Client: The target is an 8-oxo-dGTP diphosphatase from Gammaproteobacteria: MIRLQVVAGILQKRTGEVLITERVDDGPFHGLWEFPGGKIRTDESIGDALARELFEEIGILPTATEHFIHLQHDYPDRQVEIDFFIVERWKNEPAGLEGQQMSWIDIAALDASMLLPANKPVIKALRQRYAGGAAGTNSYNPQQSGEINQP

The starting design is this minibinder: SLKKFYDELSEEDKKIAREFIRRGREIGGKKVSEEKLLFFFLIILSQTEKNGKPSLEEMIKELEKKLKRYLKN

Predicted starting complex, target first:
Amino acid sequence: MIRLQVVAGILQKRTGEVLITERVDDGPFHGLWEFPGGKIRTDESIGDALARELFEEIGILPTATEHFIHLQHDYPDRQVEIDFFIVERWKNEPAGLEGQQMSWIDIAALDASMLLPANKPVIKALRQRYAGGAAGTNSYNPQQSGEINQP
Amino acid sequence: SLKKFYDELSEEDKKIAREFIRRGREIGGKKVSEEKLLFFFLIILSQTEKNGKPSLEEMIKELEKKLKRYLKN
Repeated sequence: MIRLQVVAGILQKRTGEVLITERVDDGPFHGLWEFPGGKIRTDESIGDALARELFEEIGILPTATEHFIHLQHDYPDRQVEIDFFIVERWKNEPAGLEGQQMSWIDIAALDASMLLPANKPVIKALRQRYAGGAAGTNSYNPQQSGEINQP
Repeated sequence: SLKKFYDELSEEDKKIAREFIRRGREIGGKKVSEEKLLFFFLIILSQTEKNGKPSLEEMIKELEKKLKRYLKN
């Protein structure tokens, strides 16, 4: 009945690791991980929503993003539509500003049991996108480099 | 905080940011805070740097688009 529009960011280091954050609320998803993001407001574009959520949750300003996948997930009480963006470059070092833990994880090490249900299909999509390329072929430290080369 | 991002701007960009905010307050009045205007400035600057640094007037044009959406009631 309730429909939510959500945006999420997949921050990816040049070495290939992606950032996930742990849910810390007391809800049914306590202890599961997700890609950082949140609801898109009616007063903002999807790109502005992405920037706002990443700034609020992990303190970064995205500077290069690419739409990756749109997923739909039905919970018992709501329908969720999530647009996932790969965030290729950003300013500042990520930090868990809402008290959440953060983990940089190899895509190969991602497991569906770790993630919120709506995020689980992202694993297969990420593996398909980077199939045929060696993990960790590029290196990036956003505090120390000026430009990001794509693999 | 947004102050960290502002402090890291060049002096030229800080001057542009201050004028951007002043003009944004003229457009949006009390309905838009200076903090929100600074955030819009940083977004516009970060997302358009790939195509060359935008002029203040180009940034104001982008701001007007964001404010139209932001101030819609």

How does it sit?

Consultant: From the binder's first helix, Leu2 and Phe5 lean on target Phe55. Phe5 also reaches target Ile60, Leu61, Lys91 and Asn92, and binder Lys4 hydrogen-bonds to that asparagine. From the third helix, Phe39 covers target Ala51, Arg52 and Phe55, while Ile43 meets Ala51. From the fourth, Lys66 forms a salt bridge with target Asp48, Arg69 lies along the target's Asp43–Ser45 loop, and Tyr70 rests on Asp43. All structures and outcomes here are computed, with no experiment behind them.

Client: Would changing binder Tyr70 to Arg help or hurt the interaction?

Consultant: Hurt, badly, by prediction. Tyrosine rests against target Asp43, whereas the arginine variant cannot be placed reliably. A positive charge looks attractive beside aspartate, but apparently cannot replace the ring.

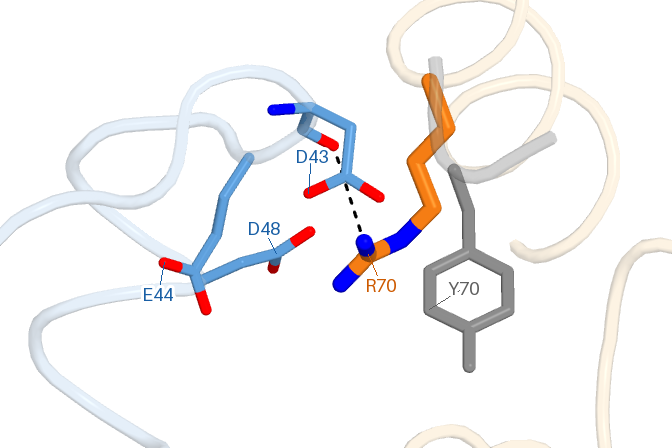
Tyr70 to Arg near target Asp43, Glu44 and Asp48, with the old side chain gray, the new one orange and target residues blue. Here and below, any dashes link polar atoms that lie close in one sampled model; some don't hold up in repeat predictions, and the text doesn't count them.

Client: If the binder acquires Ile43 to Val and Ser46 to Ala, which way does binding move?

Consultant: Upward, in the prediction, making this the current lead. Both sit in the third helix. Valine keeps isoleucine's contact with target Ala51. Serine grazes target Leu61, Pro62 and Thr63, and alanine just the latter two. Smaller side chains may fit more comfortably, but neither substitution can be credited alone.

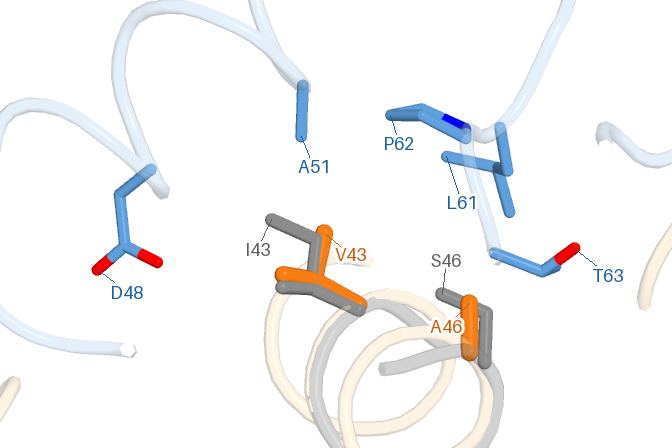
Ile43 to Val and Ser46 to Ala near target Ala51, Leu61, Pro62 and Thr63, with the old binder overlaid on the new pose.

Client: True or false: Asn73 to Phe would cost the current lead some binding.

Consultant: True, the predicted loss is large. The binder's terminal asparagine only brushes target Thr42 and Asp43, and phenylalanine brushes Asp43. Such faint contacts don't explain the drop.

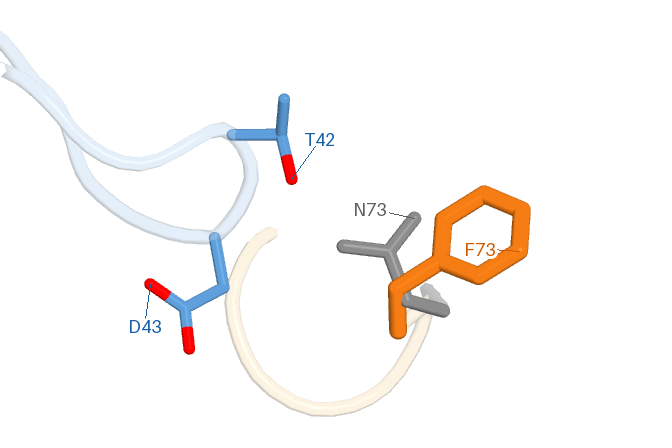
Asn73 to Phe beside target Thr42 and Asp43.

Client: Compared with the current lead, does the Arg69 to Leu version bind better?

Consultant: Yes, predicted binding improves, and it becomes the current lead. Leucine keeps target Glu44 and Ser45 but gives up Asp43. The pose shifts, and binder Phe5 leaves target Ile60. Although the loop is acidic, nonpolar packing seems more useful here than arginine's charge.

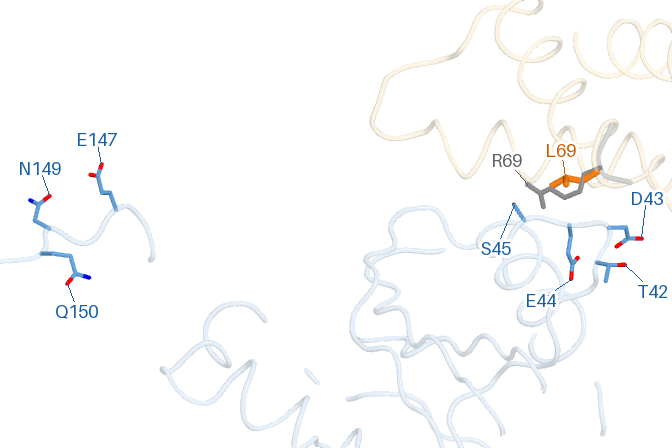
Arg69 to Leu beside target Thr42, Asp43, Glu44 and Ser45.

Client: Would Arg22 to Lys help or hurt?

Consultant: Neither, really, by prediction, so arginine stays. This position in the binder's second helix makes no lasting target contact with either residue, and the charge is preserved.

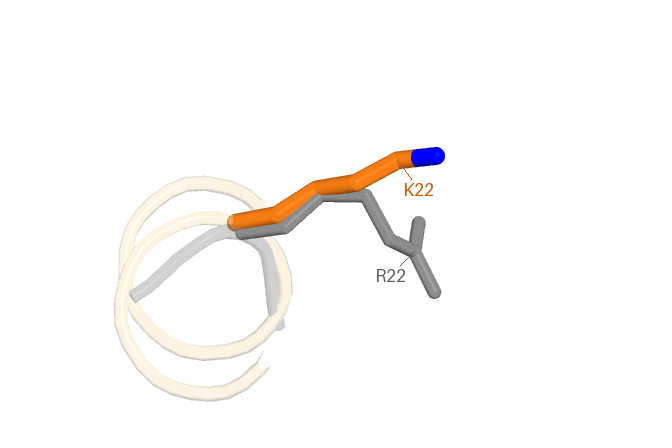
Arg22 to Lys, with no target residue near enough to draw.

Client: Suppose the current lead acquires Leu42 to Phe. Where does binding go?

Consultant: Upward, as modelled, and this is now the current lead. Both side chains only skim target Leu61 from the binder's third helix. The pose shifts, so the larger ring may change how the binder seats itself, but its own contacts don't account for the gain.

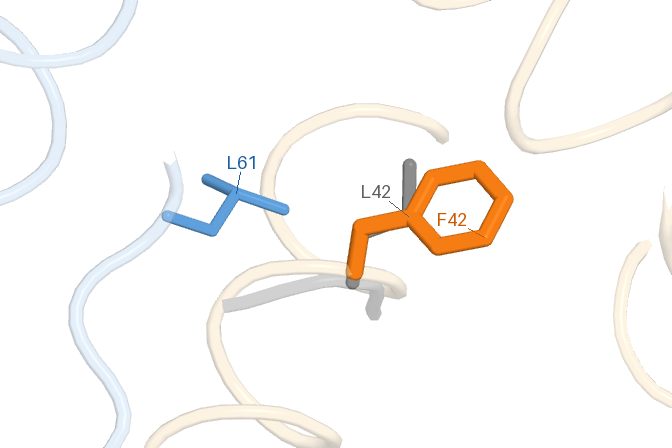
Leu42 to Phe near target Leu61.

Client: True or false: Leu69 to Ala would cost some binding.

Consultant: True, predicted binding falls sharply. In the current lead, leucine spans target Asp43, Glu44 and Ser45. With alanine, no dependable pose emerges, probably because a methyl group is too small to cover that loop.

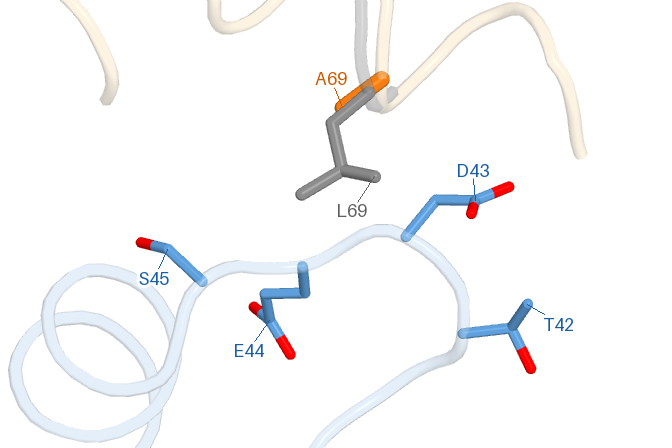
Leu69 to Ala beside target Thr42, Asp43, Glu44 and Ser45.

Client: Does Leu69 to Ile improve on the current lead?

Consultant: No, predicted binding is on a par, and leucine stays. Isoleucine holds target Asp43 and Glu44 while losing Ser45. Similar nonpolar bulk appears sufficient despite the different branching.

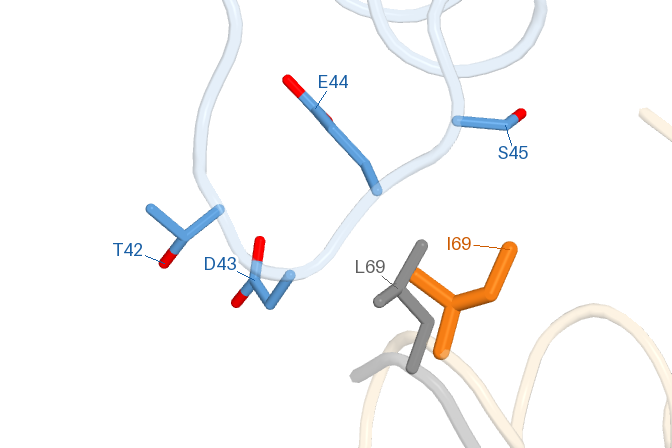
Leu69 to Ile beside target Thr42, Asp43, Glu44 and Ser45.

Client: Would Leu69 to Asn help or hurt?

Consultant: It is predicted to hurt greatly. Asparagine retains only target Asp43, losing Glu44 and Ser45, although binder Phe42 settles against target Leu61. Since asparagine is roughly leucine's shape, the position likely needs hydrocarbon surface as well as size.

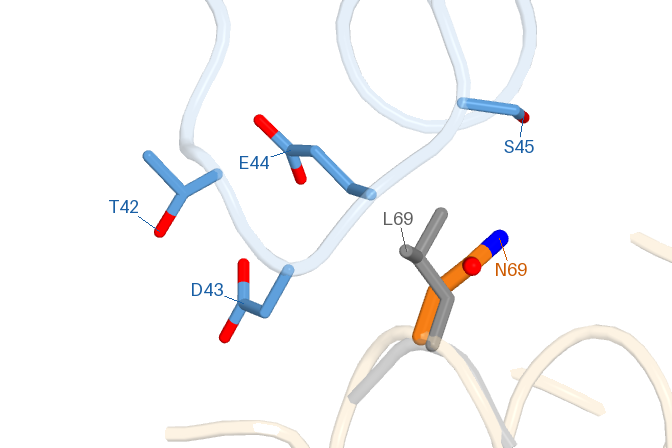
Leu69 to Asn beside target Thr42, Asp43, Glu44 and Ser45.

Client: With Gln47 to Glu in the current lead, which direction does binding take?

Consultant: Downward, by prediction. Glutamine, in the binder's third helix, hydrogen-bonds to target Asp48. Glutamate instead puts a negative charge beside that acid, probably repelling it. Binder Val43 also loses target Ala51, while Phe39 gains it and Phe42 engages target Leu61.

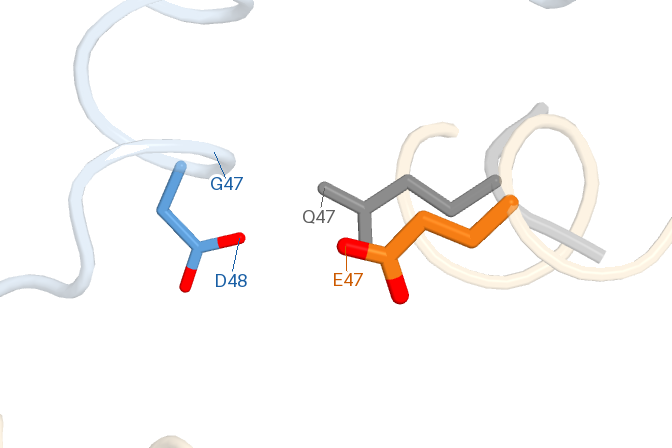
Gln47 to Glu near target Gly47 and Asp48.

Client: True or false: Gln47 to Lys would cost some binding.

Consultant: True, the computed loss is severe. Lysine could in principle replace the hydrogen bond to target Asp48 with a salt bridge, yet the variant's placement is uncertain. That leaves the cause unclear, but opposite charge alone seems insufficient.

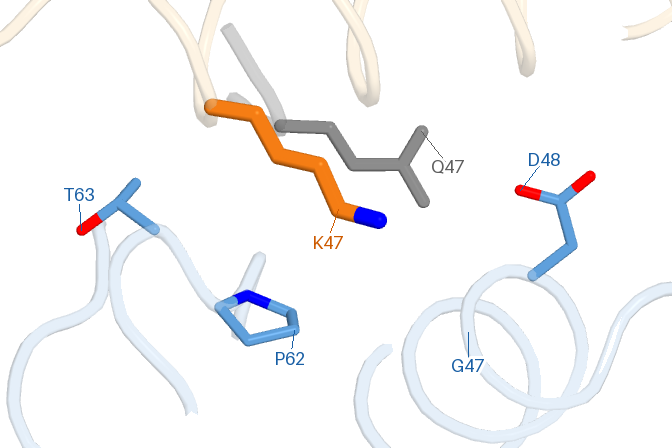
Gln47 to Lys near target Gly47, Asp48, Pro62 and Thr63.

Client: Is the Glu49 to Asp version an improvement on the current lead?

Consultant: No, predicted binding declines. From the binder's third helix, glutamate lies against target Thr63, hydrogen-bonds to it and forms a salt bridge with target Lys91. Aspartate sustains none of this. It has the same charge but is a carbon shorter, so reach probably matters.

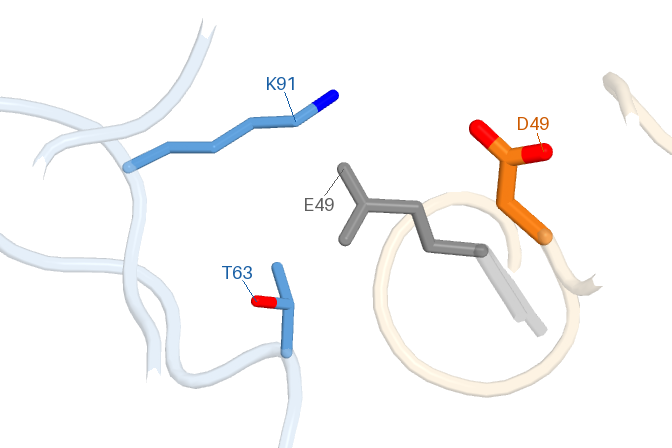
Glu49 to Asp near target Thr63 and Lys91.

Client: Would Leu2 to Phe help or hurt?

Consultant: Hurt, according to the prediction. Both residues meet target Phe55, but other contacts rearrange. Binder Phe39 trades Phe55 for target Ala51, Val43 loses Ala51, and Glu49 loses its salt bridge, while Ala46 gains target Leu61 and Thr63. The added bulk may disturb the neighboring packing.

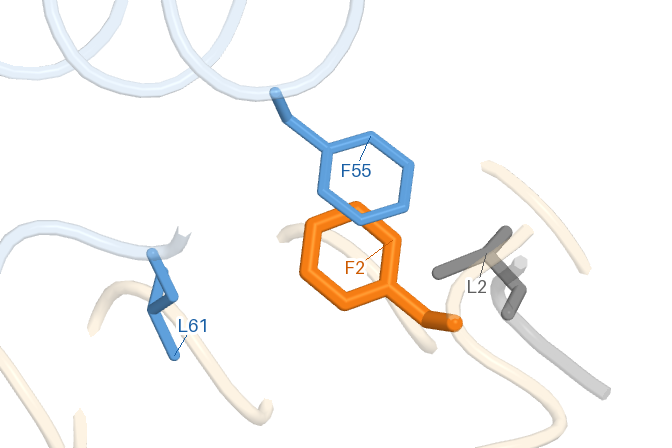
Leu2 to Phe near target Phe55 and Leu61.

Client: If the current lead takes on Phe5 to Tyr, how does binding move?

Consultant: Steeply downward, as modelled. Tyrosine keeps target Phe55 and Asn92, adding hydrogen bonds to Asn92 and the backbone of target Gly59, but loses Leu61. Binder Lys4 and Glu49 also lose their hydrogen bonds to target Asn92 and Thr63. Accommodating the hydroxyl seems to cost more than it brings.

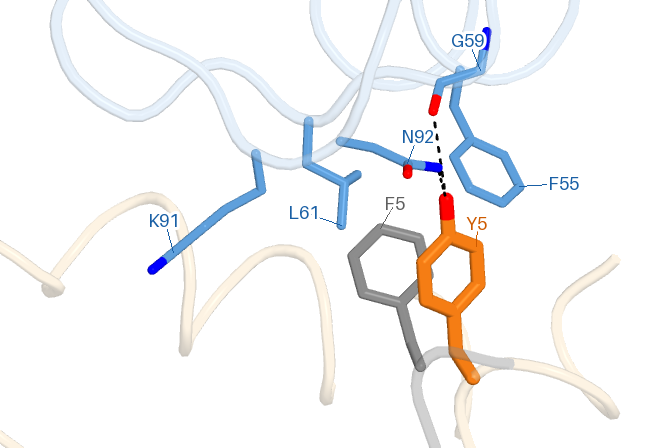
Phe5 to Tyr among target Phe55, Gly59, Leu61, Lys91 and Asn92.

Client: True or false: Gln47 to Leu would cost some binding.

Consultant: True, a large loss is predicted. Leucine cannot hydrogen-bond to target Asp48 and merely grazes target Pro62. Binder Glu49 loses its hydrogen bond too, though Phe39 and Phe42 gain target Ala51 and Leu61, respectively. Together with the charged variants, this suggests the position suits a neutral hydrogen-bond donor.

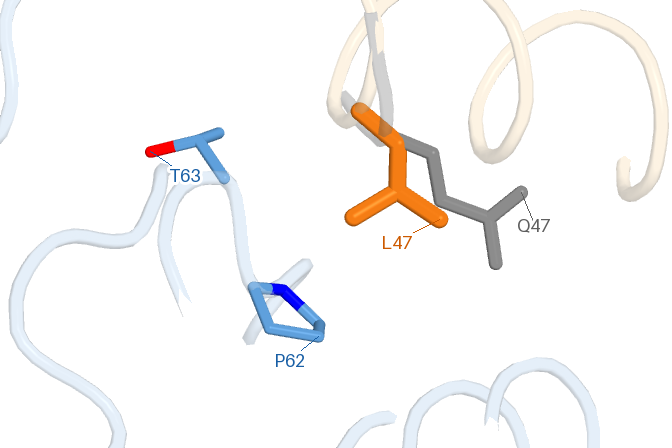
Gln47 to Leu near target Pro62 and Thr63, with the old binder overlaid on the new pose.

Client: Does Ala46 to Asn bind better than the current lead?

Consultant: No, computed binding declines. Where alanine makes only light contact, asparagine presses against target Thr63 and hydrogen-bonds to target Lys91. However, binder Glu49 loses its hydrogen bond to Thr63, Val43 loses target Ala51, and Phe39 loses target Phe55. New contacts from Phe39 to Ala51 and Phe42 to target Leu61 don't compensate. The larger residue may crowd its neighbors.

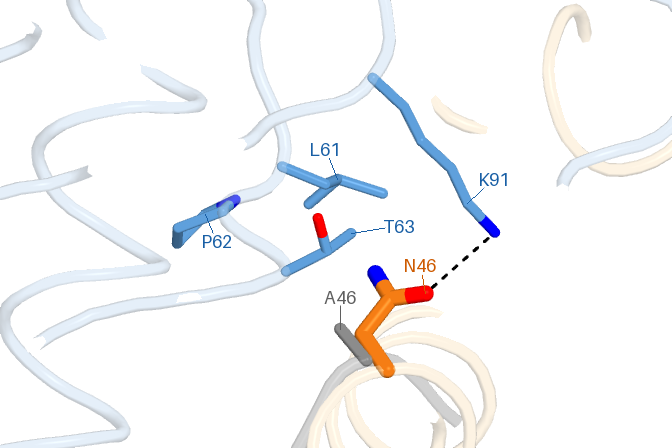
Ala46 to Asn near target Leu61, Pro62, Thr63 and Lys91, with the old binder overlaid on the new pose.

Client: Which design is best overall?

Consultant: The one carrying Leu42 to Phe, Ile43 to Val, Ser46 to Ala and Arg69 to Leu. It is predicted to bind far better than the start, with a confidently modelled interface.

Its sequence is: SLKKFYDELSEEDKKIAREFIRRGREIGGKKVSEEKLLFFFFVILAQTEKNGKPSLEEMIKELEKKLKLYLKN

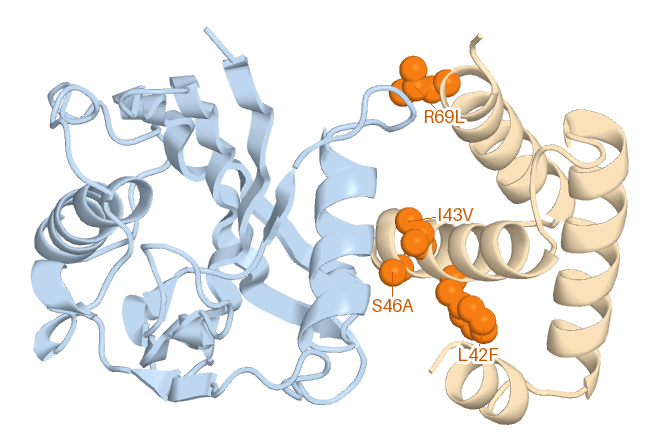
The whole final complex, with the target pale blue, the binder pale orange and side chains that differ from the start as orange spheres.

Client: What does this target want from a binder?

Consultant: The predictions favor nonpolar cover for the target's Ala51, Phe55 and Leu61 patch, supplied by binder Leu2, Phe5, Phe39 and Val43. They also favor Phe42 nearby, and small Ala46 in combination with Val43. Along the target's Asp43–Ser45 loop, they prefer leucine or isoleucine at binder position 69, with Tyr70 beside it.

The favored polar contacts are binder Gln47 with target Asp48, and Glu49, long enough to reach target Thr63 and Lys91. Binder Lys4 and Lys66 also hold target Asn92 and Asp48, though neither is varied here.

They argue against enlarging binder positions 2 or 46, adding a hydroxyl at 5, making 47 charged or nonpolar, shortening 49, putting alanine or asparagine at 69, and placing arginine at 70 or phenylalanine at 73. Opposite charges and extra hydrogen bonds are not enough in these models, where preserving the surrounding fit seems to matter more.